Student: The target is protein AbiQ from Fibrobacter, or possibly one domain of it: MKEIKTVVLTKDFYERHKDHKEILSNKDGRPYLTLVIEHKDKMFAIPFRTNLKHKFAFYFYSSERKKGDGKGRPGIDYTKAVIIQESDVERNSAIDKKEWLELKKNINTIIREFEEYVKAFKHSLENGDFGVRPVFKFSALQYFIQEIKDF

The starting design is a 70-residue minibinder: MADEYEDEDDEKFNRIFERILEIFRKEGLTSFSELASSPAMRSLVRSKKVSPAELSDFRLLLKLRRLRNQ

This is the structural model for those sequences.
């Protein structure tokens, strides 16, 4: 079983990325909770969201953490993943108990899906079409192209 | 804010994907390659309701869903 780490990132991380439109920043002073996945010797932080409507995510079906217009689902948004360093972690943070249980049950599936998403992004860079594919056009990975190319 | 993703774009994408899933079900398709020869799918592409970029995204999404079932 893989060790599961859920963390919040530093204010300096978000300030450093303040001009990066697709990186989810603090909302009303509350940092996003993120799932940490190590892949290809990089640390990825994948944010938890409350009102997901697109399909490139892992949805939580037992969670009651809904916000916004209530039409979406809470979940982990693969498209908003960022690459971080150890110094970007502010602290570990607890998650909703029902979401934790779903996360534990599905962690290996989530890792495989995320790794496939990153692989597809890397291929889109090689093919030169990442900027026109909707799944990658709005991806936060676009700000980490150099790191991803070094895989 | 990250919610500046246009909900309209997500709704359109999801609606088209549901139509593609319906084509799969109605025609008994088992692979993305079979979708390319579907007259219903060709109609969607010809009418420009699905772009080639969106089709690539649908292929990725189908792959993720298959991983989920392993």
């Amino acid at each position: 079983m893989k060790e599961i780490k859920t963390v919040v990132l530093t204010k300096d991380f978000y300030e450093r990325h303040k001009d990066h439109k697709e990186i989810l920043s603090n909302k009303d002073g509350r940092p996003y909770l993120t799932l940490v996945i190590e892949h290809k010797d990089k640390m990825f932080a994948i944010p938890f969201r409350t009102n997901l409507k697109h399909k490139f995510a892992f949805y939580f079906y037992s969670s009651e953490r809904k916000k916004g217009d209530g039409k979406g689902r809470p979940g982990i948004d693969y498209t908003k993943a960022v690459i971080i360093q150890e110094s970007d972690v502010e602290r570990n943070s607890a998650i909703d108990k029902k979401e934790w249980l779903e996360l534990k049950k599905n962690i290996n599936t989530i890792i495989r899906e995320f790794e496939e998403y990153v692989k597809a992004f890397k291929h889109s860079l090689e093919n030169g079409d990442f900027g026109v594919r909707p799944v990658f056009k709005f991806s936060a990975l676009q700000y980490f192209i150099q790191e991803i190319k070094d895989f | 804010m990250a919610d500046e993703y246009e909900d309209e774009d997500d709704e359109k994408f999801n609606r088209i994907f549901e139509r593609i899933l319906e084509i799969f079900r109605k025609e008994g398709l088992t692979s993305f390659s079979e979708l390319a020869s579907s007259p219903a799918m060709r109609s969607l592409v010809r009418s420009k309701k699905v772009s080639p970029a969106e089709l690539s995204d649908f292929r990725l999404l189908l792959k993720l869903r298959r991983l989920r079932n392993q």

How does it sit?

Tutor: All the structures and binding effects here come from computation, with nothing measured in a lab. The binder uses mainly its first and fourth helices. On helix 4, Leu60, Leu61, Leu64 and Leu67 run across a target surface that includes Phe56, Ala120 and Glu116, while Asp57, Lys63 and Arg68 form salt bridges with the target's Arg133, Glu116 and Glu113. Helix 1 lies along the target loop from Lys53 to Phe56. Each trial alters the best design so far, the parent.

Student: What happens when the binder's Leu60 goes to Lys?

Tutor: Computed binding goes down sharply. Leu60, on helix 4, nestles against the target's Phe56, Ala120 and Phe136, and with lysine there is no reliable placement of the binder. A charge is probably costly in such a nonpolar pocket. Leucine stays.

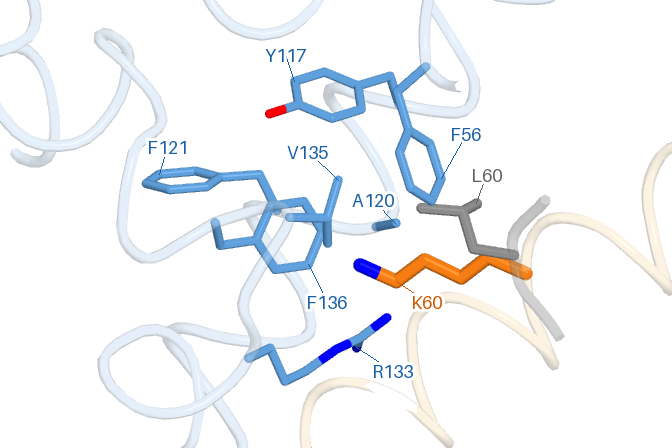
Leu60 to Lys, overlaid on the parent's pose near target Phe56, Ala120 and Phe136, with the old side chain gray, the new one orange and target residues blue. These views use one predicted model apiece and draw its polar contacts as dashes; the text follows the consensus of the predictions, so the two can differ.

Student: And Asp9 to Glu?

Tutor: The modelled interaction holds about level. Asp9, on helix 1, has no lasting partner, whereas the longer glutamate reaches the target's Phe138. Elsewhere, binder Asp3 loses its salt bridge to target Arg49. The swap is not kept.

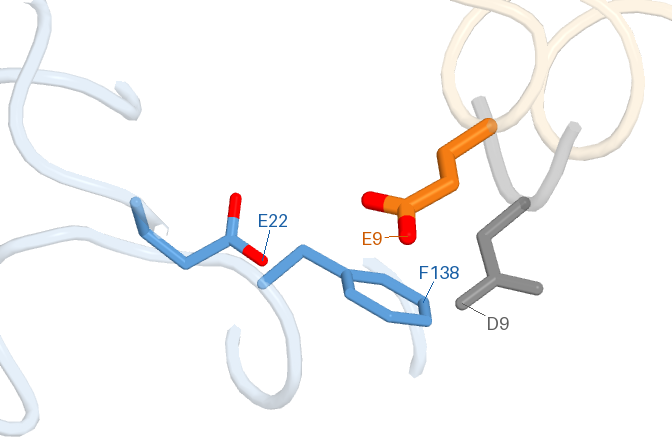
Asp9 to Glu, with target Glu22 and Phe138.

Student: What about Gln70 to Trp?

Tutor: Computed binding hardly moves. Gln70, the binder's C-terminal residue, only grazes the target's Arg112, and tryptophan finds nothing to settle against. A large ring seems to offer little without a surface to cover, so the parent stands.

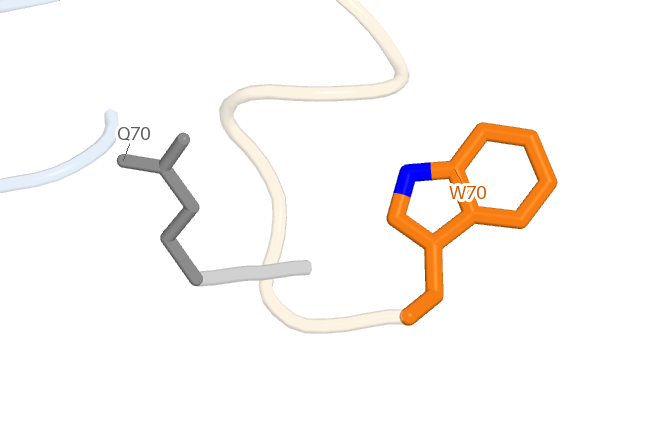
Gln70 to Trp, with no target residue near enough to be drawn.

Student: How does Leu67 to Asp fare?

Tutor: The modelled interaction gets much weaker. Leu67, near the end of helix 4, rests on the target's Glu113 and Glu116, and its backbone hydrogen-bonds to Arg112. The variant has no dependable pose, plausibly because those glutamates repel another negative charge. It is dropped.

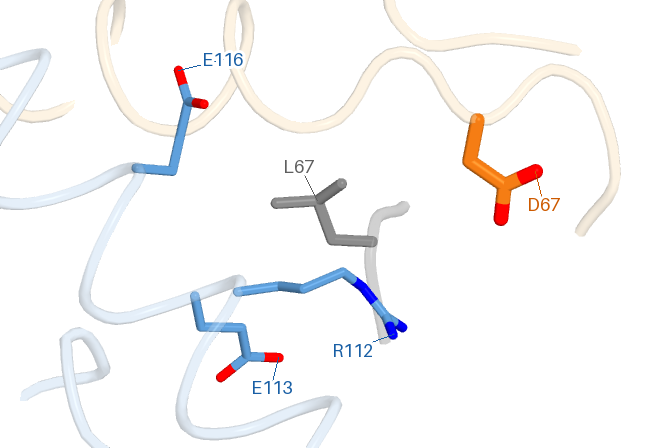
Leu67 to Asp, overlaid on the parent's pose beside target Arg112, Glu113 and Glu116.

Student: And Leu67 to Phe?

Tutor: Computed binding is essentially unchanged. The ring covers the same target glutamates and leans on Arg112, although the backbone hydrogen bond goes. There appears to be room for a larger uncharged group, but no reward for it. The parent keeps leucine.

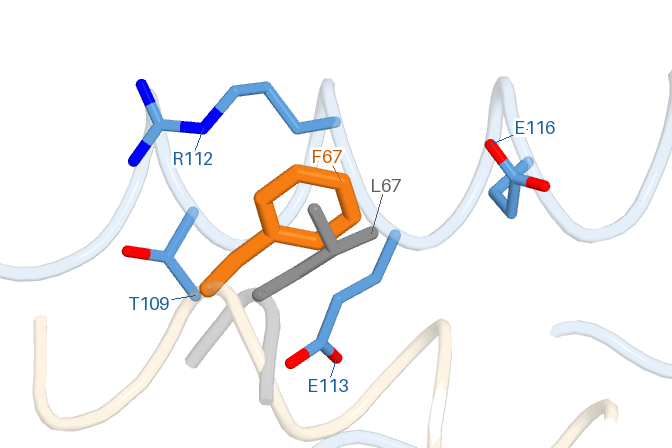
Leu67 to Phe, with target Thr109, Arg112, Glu113 and Glu116.

Student: What does Phe13 to Tyr do?

Tutor: It leaves the modelled interaction much as it was. On helix 1, tyrosine keeps phenylalanine's contact with the target's Phe56 and adds Pro134. Binder Phe17 also meets Phe56, but Asp7 loses its salt bridge to target Lys53. Gains and losses may cancel, and the swap is set aside.

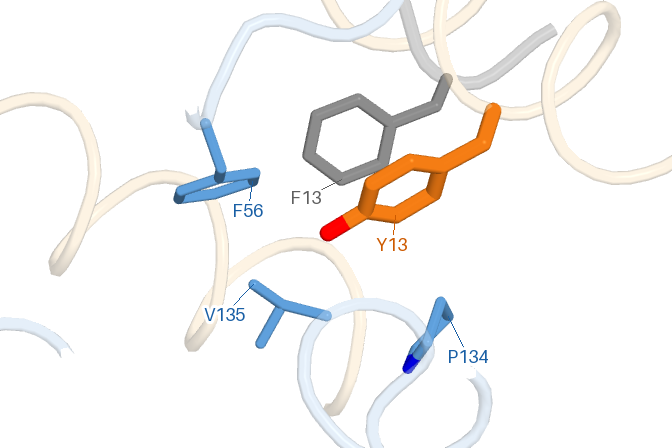
Phe13 to Tyr, with target Phe56, Pro134 and Val135.

Student: What about Leu61 to Asp?

Tutor: Computed binding goes down. Leu61, on helix 4, lies against the target's Lys55 and Phe56, and the aspartate variant cannot be placed with confidence. Despite the nearby lysine, this spot seems to need nonpolar bulk more than an opposite charge. Leucine remains.

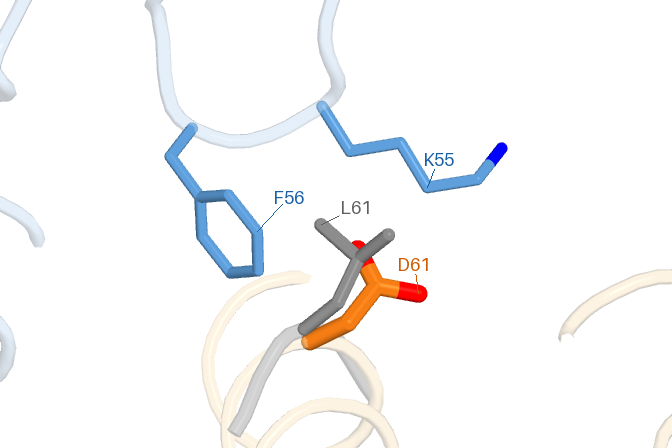
Leu61 to Asp, with target Lys55 and Phe56.

Student: Suppose Leu60 goes to Tyr?

Tutor: The modelled interaction becomes far weaker. Leucine's fit among the target's Phe56, Ala120 and Phe136 gives way to an uncertain pose. Taken with the lysine result, this suggests a pocket that accepts neither a charge nor a bulky ring with a polar tip. The parent is unchanged.

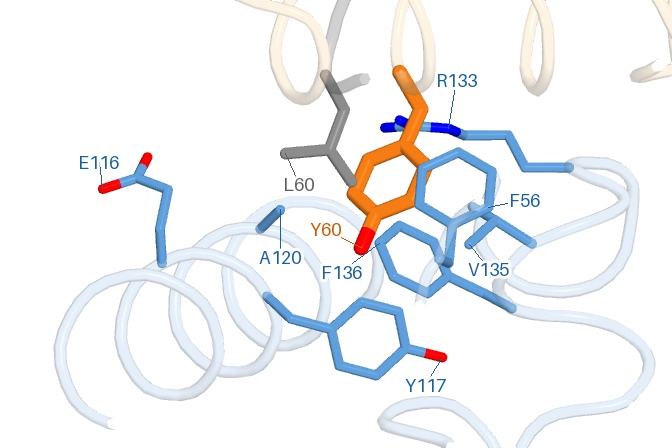
Leu60 to Tyr, overlaid on the parent's pose near target Phe56, Tyr117, Ala120 and Phe136.

Student: What about Phe13 to Glu together with Leu67 to Ser?

Tutor: Computed binding goes up a great deal, and this becomes the parent. The binder shifts on the target. Glu13 touches the target's Pro134, where phenylalanine touched Phe56, and little Ser67 only brushes Thr109, Arg112 and Glu113. Binder Asp9 gains a salt bridge to target Lys137, and Asn14 a hydrogen bond to Lys55, while Asp7 loses its bridge to Lys53. An acidic helix 1 may sit better along these lysine-rich loops, but neither swap is tested alone, so neither can take the credit.

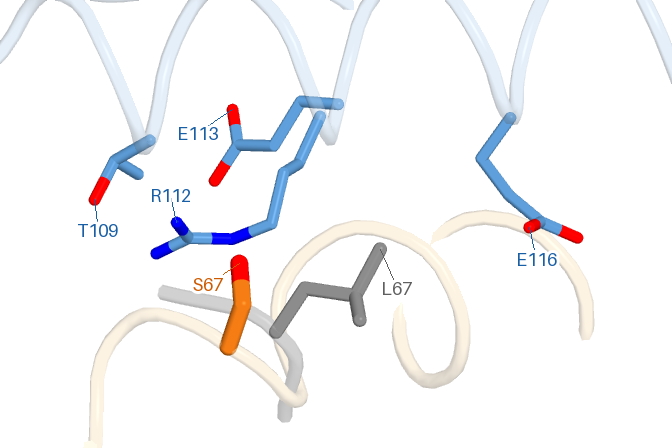
Leu67 to Ser, one of the paired swaps, with target Thr109, Arg112, Glu113 and Glu116.

Student: And Tyr5 to Asp?

Tutor: The modelled interaction gets stronger, so Asp5 is carried forward. Tyr5, early in helix 1, only skims the target's Arg49 in the parent, and aspartate has no stable partner. Binder Asp10 picks up target His54, while some other contacts fade. The contacts don't explain the gain, though an acid near a helix's N-terminus often stabilizes it.

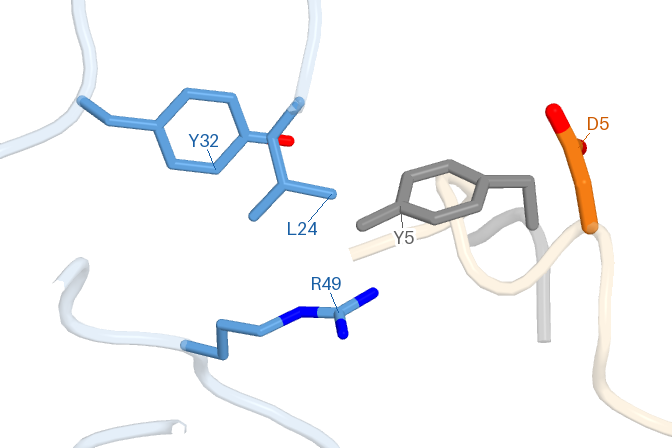
Tyr5 to Asp, with target Leu24, Tyr32 and Arg49.

Student: How does Asp9 to Glu do in this parent?

Tutor: Again, computed binding stays about the same. Either acid forms a salt bridge with the target's Lys137 and rests on Phe138, so the extra length appears unimportant. Aspartate stays.

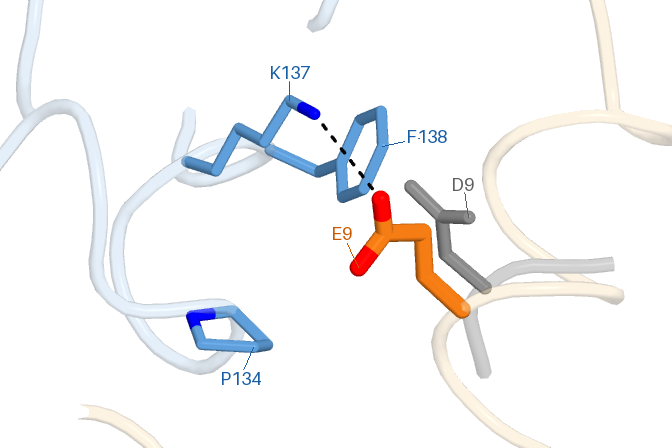
Asp9 to Glu, with target Pro134, Lys137 and Phe138.

Student: What about Leu61 to Met with Lys63 to Ile?

Tutor: There is no real change in the modelled interaction. On helix 4, methionine covers the target's Lys55 and Phe56 as leucine does, consistent with a preference for nonpolar side chains. Ile63 still touches target Glu116 but cannot make lysine's salt bridge. That bridge may be dispensable, unless one swap masks the other. Neither is kept.

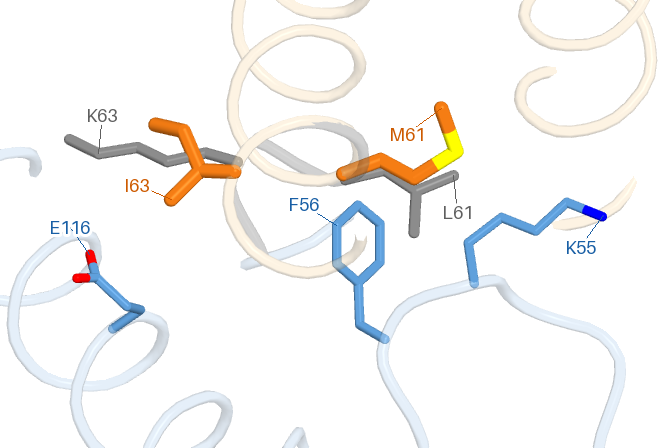
Leu61 to Met and Lys63 to Ile, with target Lys55, Phe56 and Glu116.

Student: And Met1 to Ile with Glu18 to Gln?

Tutor: Computed binding drops steeply. In the parent, the N-terminal Met1 lies on the target's Tyr32 and hydrogen-bonds to Thr50 through its backbone, whereas isoleucine just grazes Lys21. On helix 1, Glu18 has a salt bridge to target Lys55, and neutral glutamine loses touch. Either loss could be responsible, and both swaps are discarded.

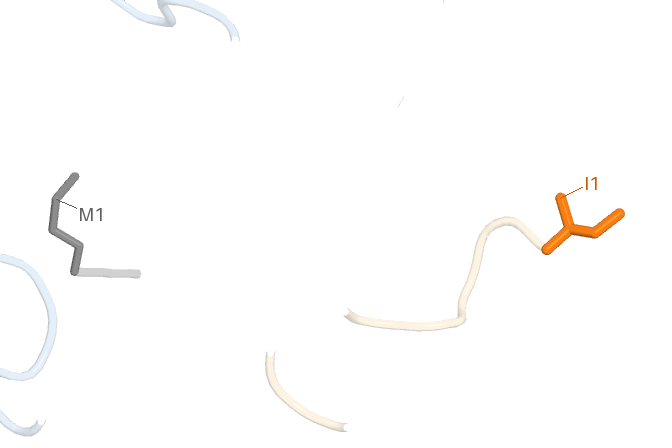
Met1 to Ile, one of the paired swaps, with no target residue near enough to be drawn.

Student: What happens with Ser67 to Ile?

Tutor: Computed binding goes up, making this the new parent. Where serine hardly reaches the target, isoleucine lies against Arg112, Glu113 and Glu116, and binder Leu64 gains contact with target Phe56 and Glu113. Charged side chains have nonpolar stems, and isoleucine probably covers these without the repulsion aspartate would bring.

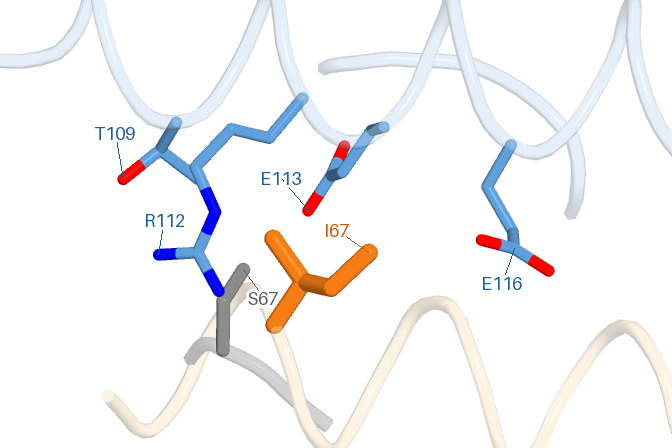
Ser67 to Ile, with target Thr109, Arg112, Glu113 and Glu116.

Student: And Met1 to Gln?

Tutor: The modelled interaction gets a lot weaker. Met1 has no consistent contact in this parent, but Gln1 settles on the target's Arg65 and the binder shifts. Binder Glu4 gains a salt bridge to target Arg49, while Glu6 loses its bridge to Lys80 and its contact with Phe138. The rearrangement may be the cost, though why this swap prompts it is unclear. Methionine stays.

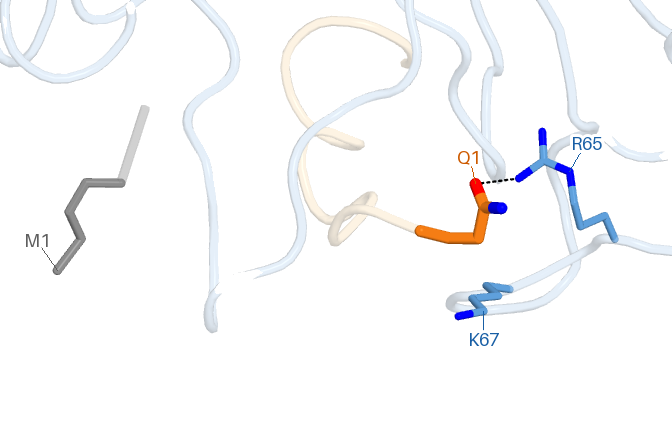
Met1 to Gln, with target Arg65 and Lys67.

Student: What about Gln70 to Tyr?

Tutor: Computed binding goes down. Both residues make only glancing contact with the target's Arg112, so the contacts offer no explanation, especially as tryptophan was neutral in an earlier parent. Glutamine is retained.

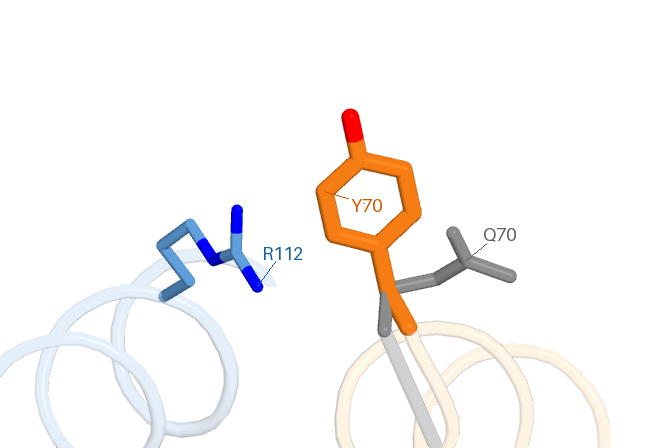
Gln70 to Tyr, with target Arg112.

Student: Which design comes out best overall?

Tutor: The one carrying Tyr5 to Asp, Phe13 to Glu and, by way of serine, Leu67 to Ile. Its computed binding is far above the starting design's, and its interface is predicted with confidence. Its sequence is: MADEDEDEDDEKENRIFERILEIFRKEGLTSFSELASSPAMRSLVRSKKVSPAELSDFRLLLKLRRIRNQ

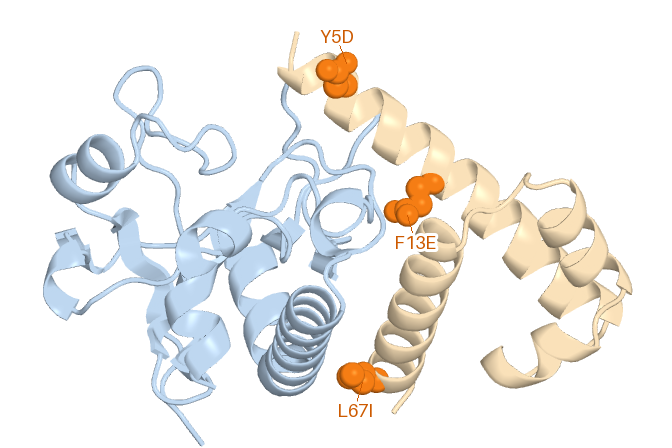
The whole final complex, with the target pale blue, the binder pale orange and side chains that differ from the start as orange spheres.

Student: So what does this target want from a binder?

Tutor: The predictions favor a nonpolar stripe on helix 4 around the target's Phe56. That means leucine at binder position 60, leucine or perhaps methionine at 61, and an uncharged side chain at 67, where isoleucine does better than serine. Leu64 joins the stripe, and binder Asp57 and Arg68 flank it with salt bridges to target Arg133 and Glu113, though these positions are not varied.

On helix 1, they favor an acidic face. Binder Glu6, Asp9 and Glu18 pair with target Lys80, Lys137 and Lys55, while Phe17 covers Lys55 and Phe56. Aspartate is preferred to tyrosine at 5, either acid serves at 9, and Glu13 is supported only as part of a pair.

They argue against lysine or tyrosine at 60, aspartate at 61 or 67, and replacing Met1, and they show no benefit from an aromatic ring at 70.